# Side-chain replacements in a nanobody directed at YaaA

A glutamate projecting from a helix of the bacterial S4 domain protein YaaA lay at the centre of the site examined here. In the starting complex, four side chains of a nanobody (VHH) converged on it.

Target sequence: MKEQRIKIDTEFIKLDQLLKLSNQVSTGGEAKVCILSEEVKVNGEIETRRGKKIRSGDKVEINGELIVVE

Starting binder sequence: EVQLLESGGGEVQPGGSLRLSCAASGSISSNSKASWYRQAPGKQREWVSTIISSGRPMYAESVKGRFTISRDNAKNTLYLQMSSLRAEDTAVYYCARYTAPPGPSAPRLVYWGQGTLVTVKP

In silico complex, binder last:
């Protein structure tokens, strides 16, 4: 599984914002549909909340790729 | 170098149909995630549809049931079949192709076409 590492300067980033930051999607509307369609896992579990707070140490899986948040 | 070329735009009557194509050249996987976006004058770019690597399509609510995304992996070409067109569908349509990150610390790359104009007459 290919990895992408994303560093955040803040305590957390919302899941939909993370998907845009990582270039997994290009718009918020796209992120919303992707998340609600169960295409995204956070730490191995399907996540359907676009506002889920993602923190350093979390791993997000989408489209067969892994985002490691740092 | 990756280049994307959209075609198939034009003028159409309300209720009409158009098929957009986006041919990729260069080194890009034919089964990568691919999307269509559109931008009407004076508005922000709007997501239209995505086909993910597995082939499952997703659509914006405004086009669901009227548009169909597909691809031909042998031709490395993405399609958007548009039906029941309305005046609010008038926009420049862009394709986008996404690649895996080139390395573990590199961002995912996205490539954009130059756009093809779709005009639905009032």
């Amino acid at each position: 599984m290919k990895e992408q590492r994303i560093k955040i300067d803040t305590e957390f980033i919302k899941l939909d914002q993370l998907l845009k930051l990582s270039n997994q999607v290009s718009t918020g509307g796209e992120a919303k549909v992707c998340i609600l369609s169960e295409e995204v896992k956070v730490n191995g579990e399907i996540e359907t909340r676009r506002g889920k707070k993602i923190r350093s140490g979390d791993k997000v899986e989408i489209n067969g790729e892994l985002i490691v948040v740092e | 170098e990756v280049q994307l070329l959209e075609s198939g735009g034009g003028e159409v009557q309300p209720g009409g149909s158009l098929r957009l194509s986006c041919a990729a050249s260069g080194s890009i996987s034919s089964n990568s995630k691919a999307s269509w976006y559109r931008q009407a004058p004076g508005k922000q770019r709007e997501w239209v549809s995505t086909i993910i690597s597995s082939g499952r399509p997703m659509y914006a609510e405004s086009v669901k049931g009227r548009f169909t995304i597909s691809r031909d992996n042998a031709k490395n070409t993405l399609y958007l079949q548009m039906s029941s067109l309305r005046a609010e569908d008038t926009a420049v349509y862009y394709c986008a192709r996404y690649t895996a990150p080139p390395g573990p610390s590199a961002p995912r790359l996205v490539y954009w076409g130059q756009g093809t104009l779709v005009t639905v007459k009032p």

All structures and effects on binding were computed rather than measured, and are at best reasonable guesses. Numbering runs sequentially along each chain and follows no antibody scheme. Each mutant was built on and compared with the template, the best design up to that point, and its replacements were carried forward only where stated.

## The central glutamate and the surrounding loops

In K33A/P107Q, alanine replaced a CDR1 lysine that formed a salt bridge with target E30, the central glutamate, and a hydrogen bond to the backbone of target Q24. Binder P107 had only grazed target Q4. The double mutation compromised predicted affinity. No reliable pose emerged, but alanine could supply neither of the lysine's polar interactions.

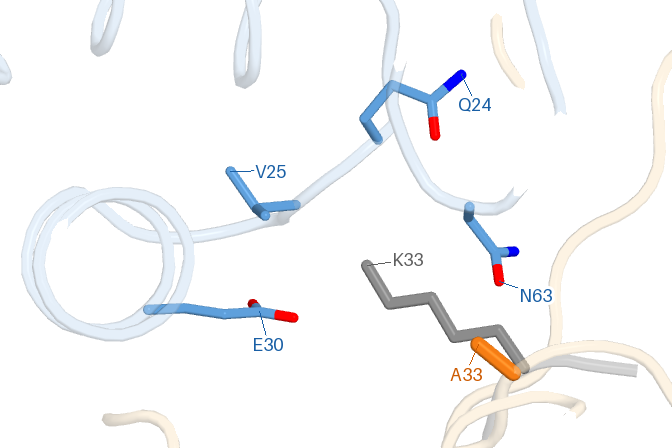
K33A laid onto the template's pose, with the old side chain in gray, the new one in orange and target Q24, V25, E30 and N63 in blue. Each close-up shows one of several predicted models, with close polar atoms joined by dashes; the text follows the consensus of the predictions, so the two can differ.

K33L/Y59L exchanged the same lysine for leucine, along with a CDR2 tyrosine that lay just within reach of target V33. This mutant was flagged as probably looser than the template and could not be placed with confidence. Leucine retains much of lysine's hydrocarbon bulk, suggesting that bulk was no substitute for the charged tip, although Y59L may have contributed.

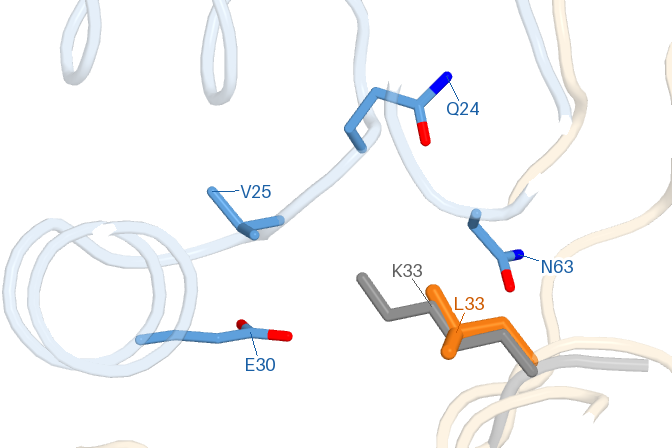
K33L laid onto the template's pose near target Q24, V25, E30 and N63.

Y98T/G103R altered CDR3, where Y98 hydrogen-bonded to target S26 and G103 had no persistent partner. With both present, the binder's hold was predicted to loosen. The bound geometry was uncertain. Threonine may have been too short to reach the target, or arginine may have disturbed the loop.

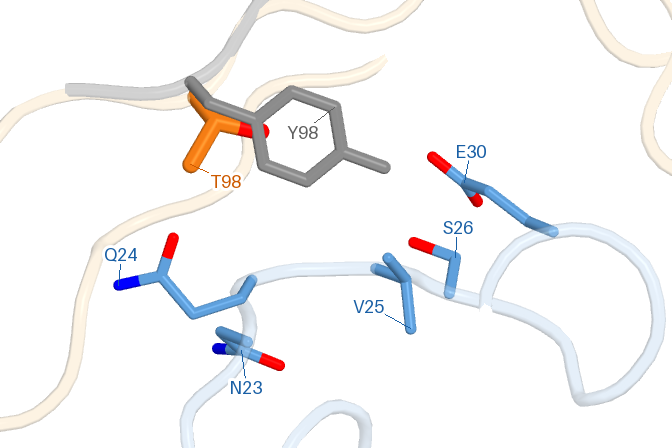
Y98T superimposed on the template's pose beside target N23 to S26 and E30.

K33E/T50I changed two partners of target E30, the bridging lysine and a hydrogen-bonding CDR2 threonine. The mutation reduced computed affinity, and no dependable complex was obtained. A carboxylate facing E30 would presumably be repelled, while isoleucine has no hydroxyl to offer it.

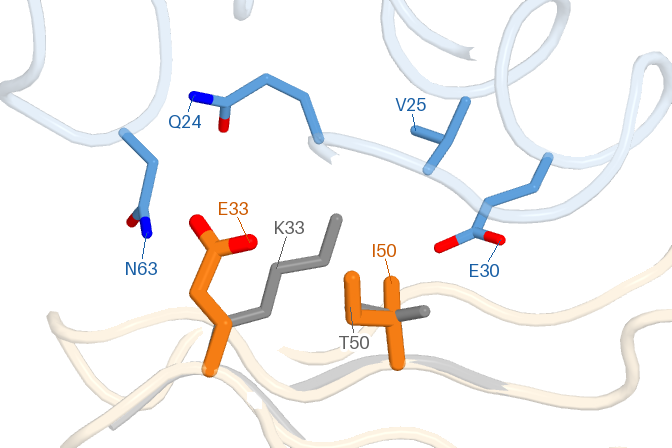
K33E/T50I laid onto the template's pose near target Q24, V25, E30 and N63.

G103V/A106S involved two peripheral CDR3 residues, of which only A106 brushed the target, at Q4. The pair was predicted to bind more loosely than the template. No pose was well defined, and the earlier contacts did not explain the result. An effect on loop conformation was one possibility.

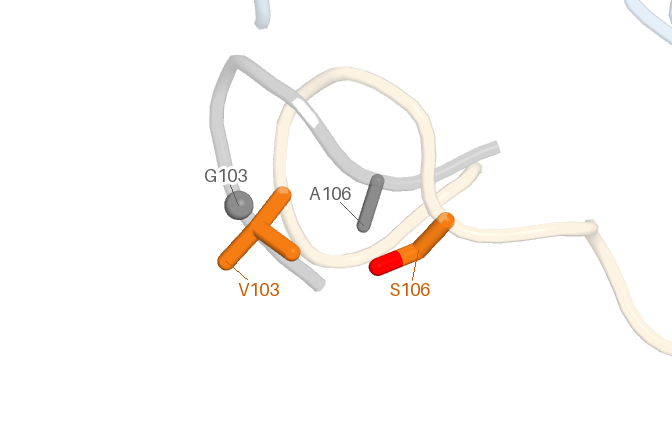
G103V/A106S, with no target residue near enough to be drawn.

K33V/M58Y replaced the lysine that engaged target Q24 and E30, and a CDR2 methionine resting against target V33 and C34. With these replacements, the binder's grip was expected to weaken. Its placement was unresolved. Valine could not keep the salt bridge, and a rigid tyrosine may have fitted the helix less readily than flexible methionine.

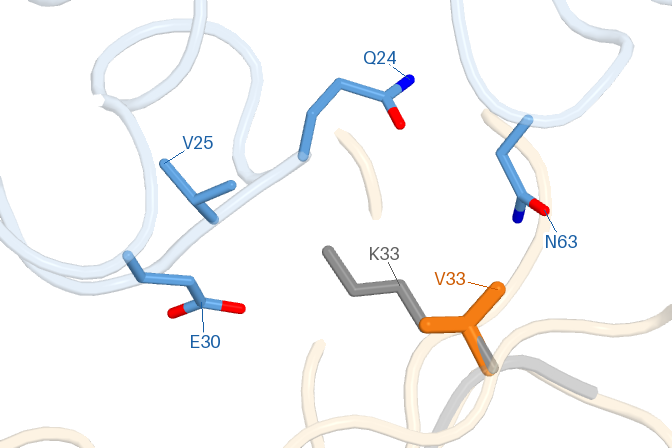
Binder K33V overlaid on the template's pose beside target Q24, V25, E30 and N63.

S53P/G103T replaced a CDR2 serine that hydrogen-bonded to target N63 through both backbone and side chain, together with the CDR3 glycine that lacked a steady contact. The mutation greatly boosted predicted affinity, and this mutant became the template. Binder P53 packed against N63, while T103 only skimmed target E3. Elsewhere, binder Y98 gained packing against target Q24 and V25, as did binder P104 against target R5. Hydrogen bonds from binder Y37 to target S26 and from binder R108 to target Q24 were lost.

Proline restricts the backbone and threonine is less flexible than glycine, so the loops may have been better shaped for close packing. Neither replacement was tested alone, however. Arginine and valine at binder position 103 had appeared in lower-ranked mutants, so simply removing glycine seemed an incomplete explanation.

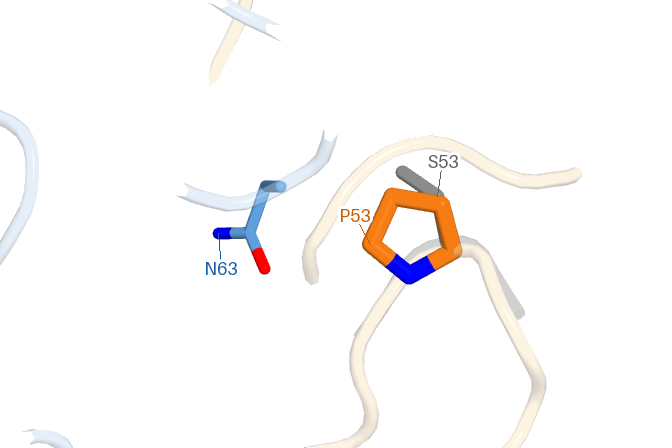
S53P beside target N63.

## CDR3 and the target's N-terminal strand

Y98L/P104Y changed two CDR3 residues. Y98 now lay against target N23, Q24 and V25 and hydrogen-bonded to S26, while P104 packed against target E3 and R5 and shared a backbone hydrogen bond with R5. The mutant was flagged as probably far looser than the template, and it had no reliable pose. Leucine lacked a polar group for its site, and tyrosine may have relaxed a loop shape that proline maintained against the strand.

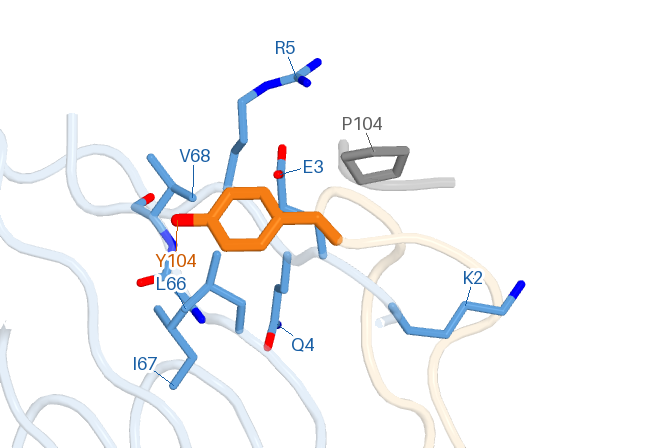
P104Y laid onto the template's pose near target K2 to R5 and L66 to V68.

S105R/R108H replaced a serine that hydrogen-bonded to target R5 and an arginine that formed a salt bridge with target E65. That arginine also packed against target N23 and Q24 and made hydrogen bonds with N23 and the S22 backbone. With both replacements present, the hold was predicted to loosen sharply. Binder R105 formed a salt bridge with target E70. Binder H108 kept the N23 contacts but lost S22 and Q24 and made only a hydrogen bond to E65, and binder Y98 no longer packed against target V25. The new ion pair apparently could not compensate for a shorter, mostly neutral side chain at position 108.

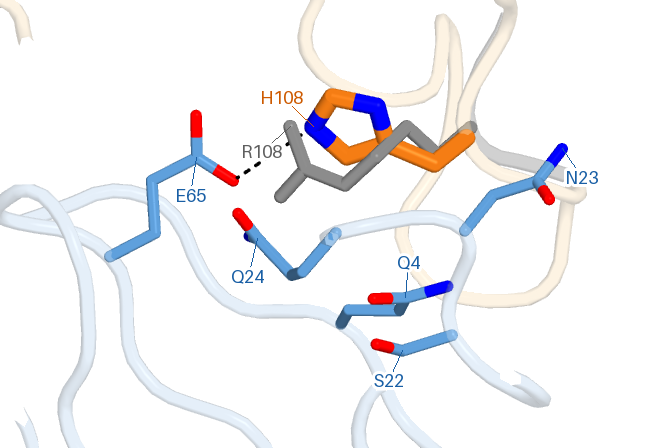
R108H among target Q4, S22, N23, Q24 and E65.

Y98L/R108H combined replacements of the tyrosine and arginine that together covered target S22 to S26 and E65. The mutation severely compromised predicted affinity, leaving no trustworthy pose. It plausibly removed both the S26 hydrogen bond and the E65 salt bridge, though their separate costs were unknown.

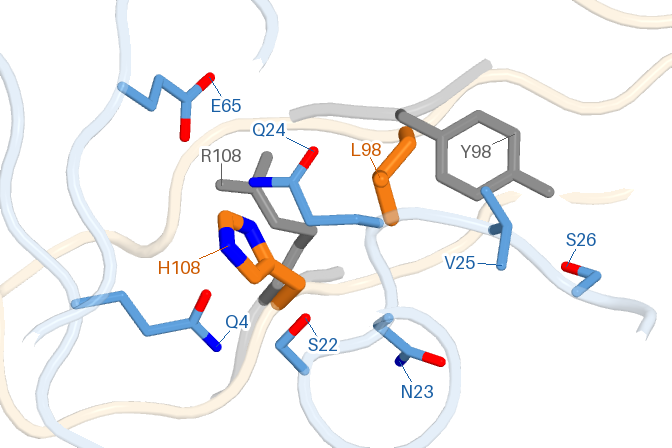
Y98L/R108H overlaid on the template's pose near target Q4, S22 to S26 and E65.

I52Q/P104D replaced a CDR2 isoleucine in marginal contact with target E39 and N63, and the proline lying against target E3 and R5. Binding was predicted to be looser than the template's. Even so, binder Q52 hydrogen-bonded to N63, and binder D104 kept the backbone bond to R5 and added a salt bridge with it.

Nearby, the backbone of binder A106 bonded to target Q4, and binder P107 packed against target S22. Binder R108 now bonded to the S22 backbone through its own backbone instead of its side chain, and binder Y98 lost its packing against target Q24. The added polar contacts may not have repaid the lost proline packing and the cost of shedding water.

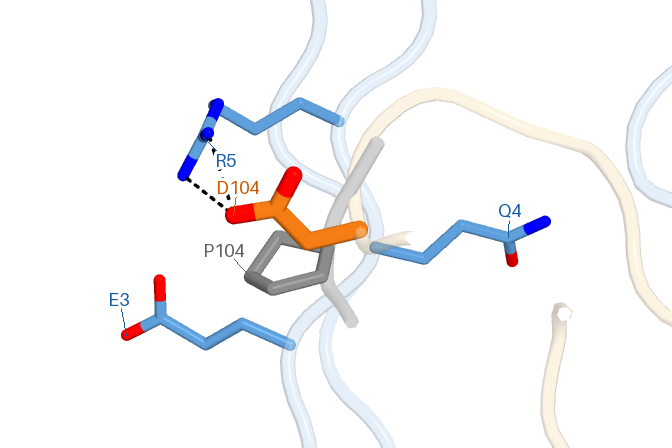
P104D beside target E3, Q4 and R5.

## The acidic side chains facing CDR1 and CDR2

K33T/R56K altered the binder residues that formed salt bridges with target E30 and E39, respectively. With this pair, the binder's hold was expected to slacken greatly. No pose could be assigned confidently. Threonine is short and uncharged, and lysine, although positive, lacks arginine's broad hydrogen-bonding head, so both bridges may have suffered.

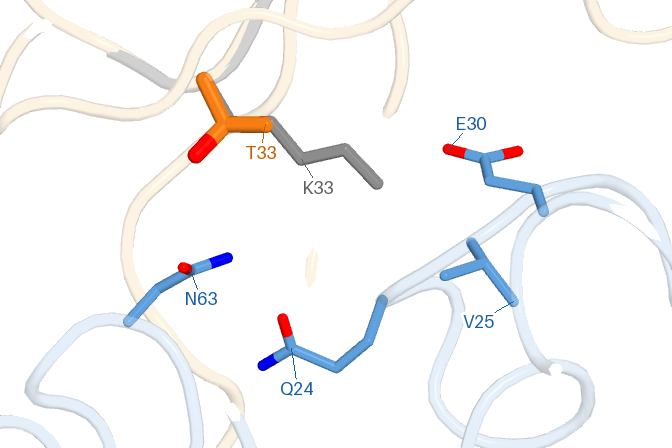
K33T laid onto the template's pose near target Q24, V25, E30 and N63.

K33Q/P101V replaced the lysine facing target E30 and a CDR3 proline packed against target Q4. The mutation strongly reduced computed affinity, and the complex was poorly defined. Glutamine can donate hydrogen bonds but cannot form a salt bridge, which was consistent with a need for charge here. Loss of the proline may also have mattered.

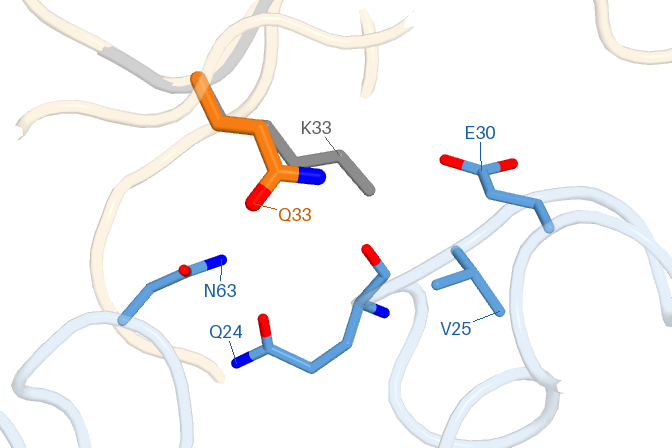
K33Q superimposed on the template's pose near target Q24, V25, E30 and N63.

R56K/T99I changed the arginine paired with target E39 and a CDR3 threonine with no lasting target contact. The mutant was flagged as probably much looser than the template and gave no dependable pose. Positive charge alone may have been insufficient at binder position 56, but an indirect effect of T99I on CDR3 could not be excluded.

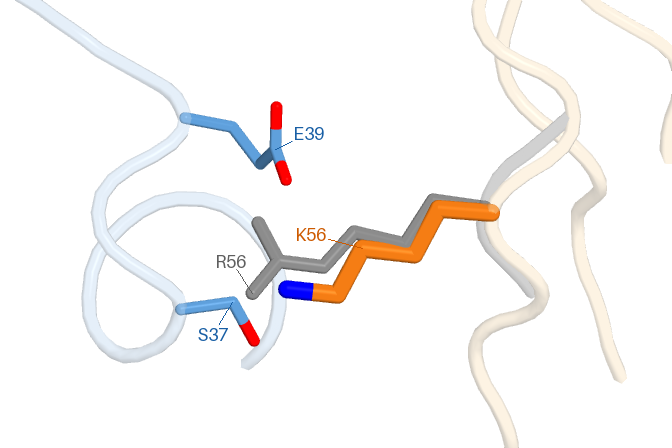
R56K laid onto the template's pose beside target S37 and E39.

K33V/R56N put neutral residues in place of the binder's partners for target E30 and E39. With both present, the hold was predicted to weaken greatly. The binder's orientation was uncertain, and the loss of two ion pairs was the simplest interpretation.

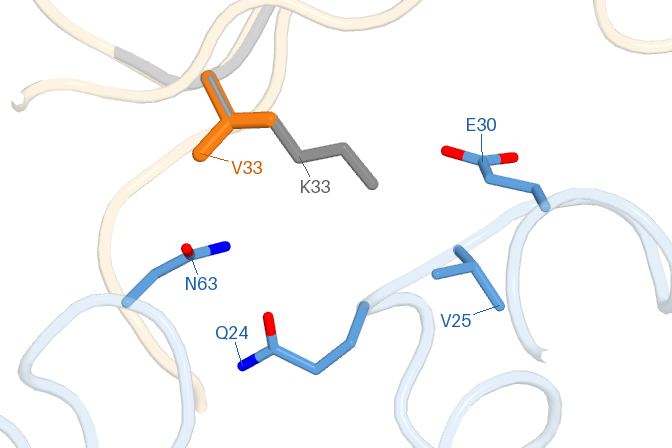
Binder K33V overlaid on the template's pose near target Q24, V25, E30 and N63.

## CDR3 and the neighbouring loop contacts

Y98Q/A100P replaced the tyrosine spanning target N23 to S26 and an alanine resting against target K2. The mutation boosted predicted affinity, and both replacements were carried into the template. Binder Q98 gave up the ring's packing and the S26 bond but hydrogen-bonded to the backbone of target N23. Binder P100 packed against target E65 as well as K2, and binder Y37 regained its hydrogen bond to target S26.

An aromatic ring thus seemed dispensable at position 98, at least alongside P100. Tyrosine and glutamine both carry a polar group well away from the backbone, which threonine and leucine do not. Proline may also have stiffened CDR3 while widening its contact, and the two contributions could not be separated.

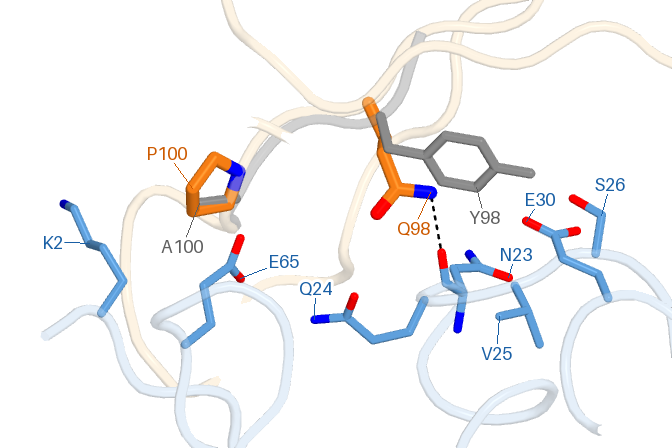
Y98Q/A100P with target K2, N23 to S26, E30 and E65.

I52T/P104G changed the isoleucine that now packed against target N63 and the proline that engaged target E3 and R5. The mutant was predicted to be far looser than the template. Binder T52 only brushed target E39 and N63, and binder G104 kept no steady contact, not even the backbone hydrogen bond. Binder T50 gained a hydrogen bond to target E30 and binder M58 gained packing against target C34, apparently without compensating. Glycine probably left the loop too mobile to stay on the strand, and the smaller threonine may have added to the loss.

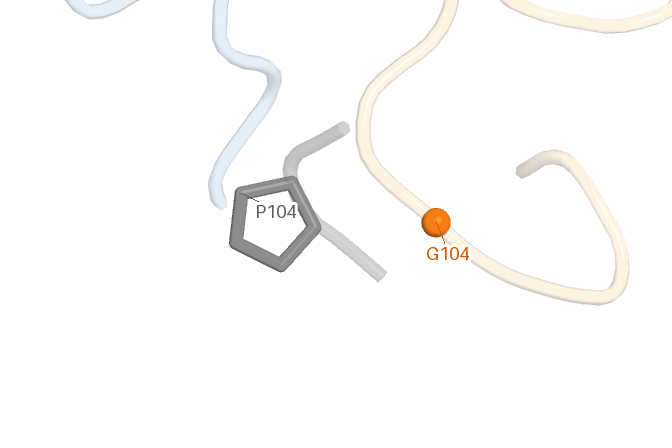
P104G with the template binder laid onto the mutant's pose and no target residue near enough to be drawn.

K33Q/P100R replaced the lysine bonded to target Q24 and E30 and the proline lying against target K2 and E65. With these replacements, the binder's hold was expected to loosen greatly. No reliable pose was found. The E30 salt bridge was presumably lost, and arginine may have been crowded or repelled beside K2, despite the nearby E65.

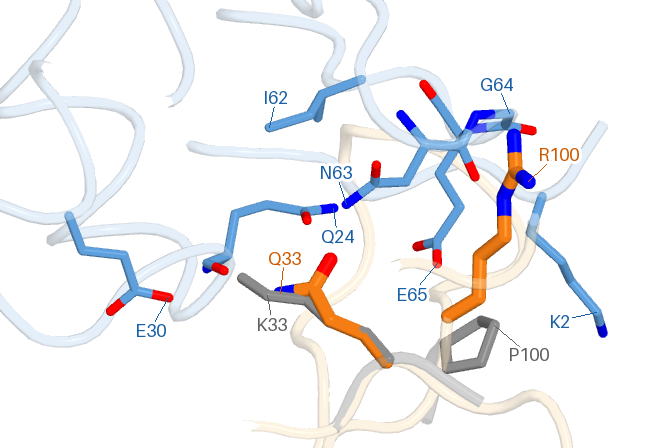
K33Q/P100R laid onto the template's pose near target K2, Q24, E30 and I62 to E65.

## The interface as a whole

The highest-ranked design carried S53P/Y98Q/A100P/G103T. Its predicted binding was far better than that of the starting binder, and its interface was modelled with moderate confidence.

Final binder sequence: EVQLLESGGGEVQPGGSLRLSCAASGSISSNSKASWYRQAPGKQREWVSTIIPSGRPMYAESVKGRFTISRDNAKNTLYLQMSSLRAEDTAVYYCARQTPPPTPSAPRLVYWGQGTLVTVKP

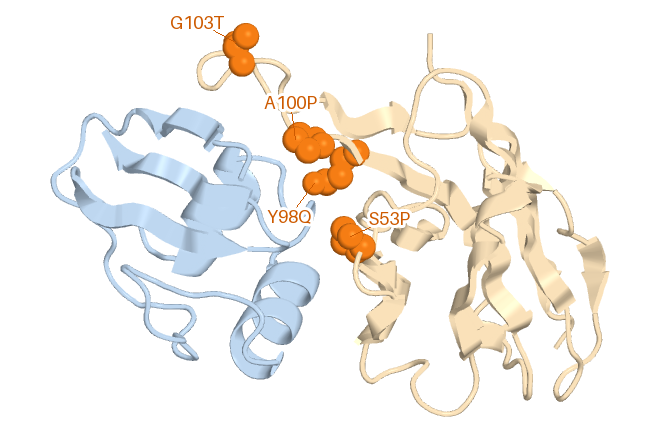
The whole final complex, with the target in pale blue, the binder in pale orange and side chains that differ from the start as orange spheres.

The predictions favored a binder that met three target glutamates with long, basic side chains: K33 for E30, R56 for E39 and R108 for E65. The binder's framework aromatics Y37, W47 and W112 together covered target S26, T27, E30 and V33, although they were never varied. Nonpolar CDR2 residues supplied further packing, I52 and P53 against target N63 and M58 against target V33. In CDR3, the favored combination was a long polar side chain at position 98, reaching the target N23 backbone, with prolines at 100, 101 and 104 lying along target K2 to R5 and threonine at 103.

Because replacements came in pairs, preferences at single positions remained inferences. On that basis, the predictions argued against neutral or acidic residues at binder position 33, shorter substitutes for either arginine, short or purely nonpolar residues at 98, and giving up proline at 104. Extra salt bridges at the rim did not appear to be worth the loss of close packing or of an existing ion pair.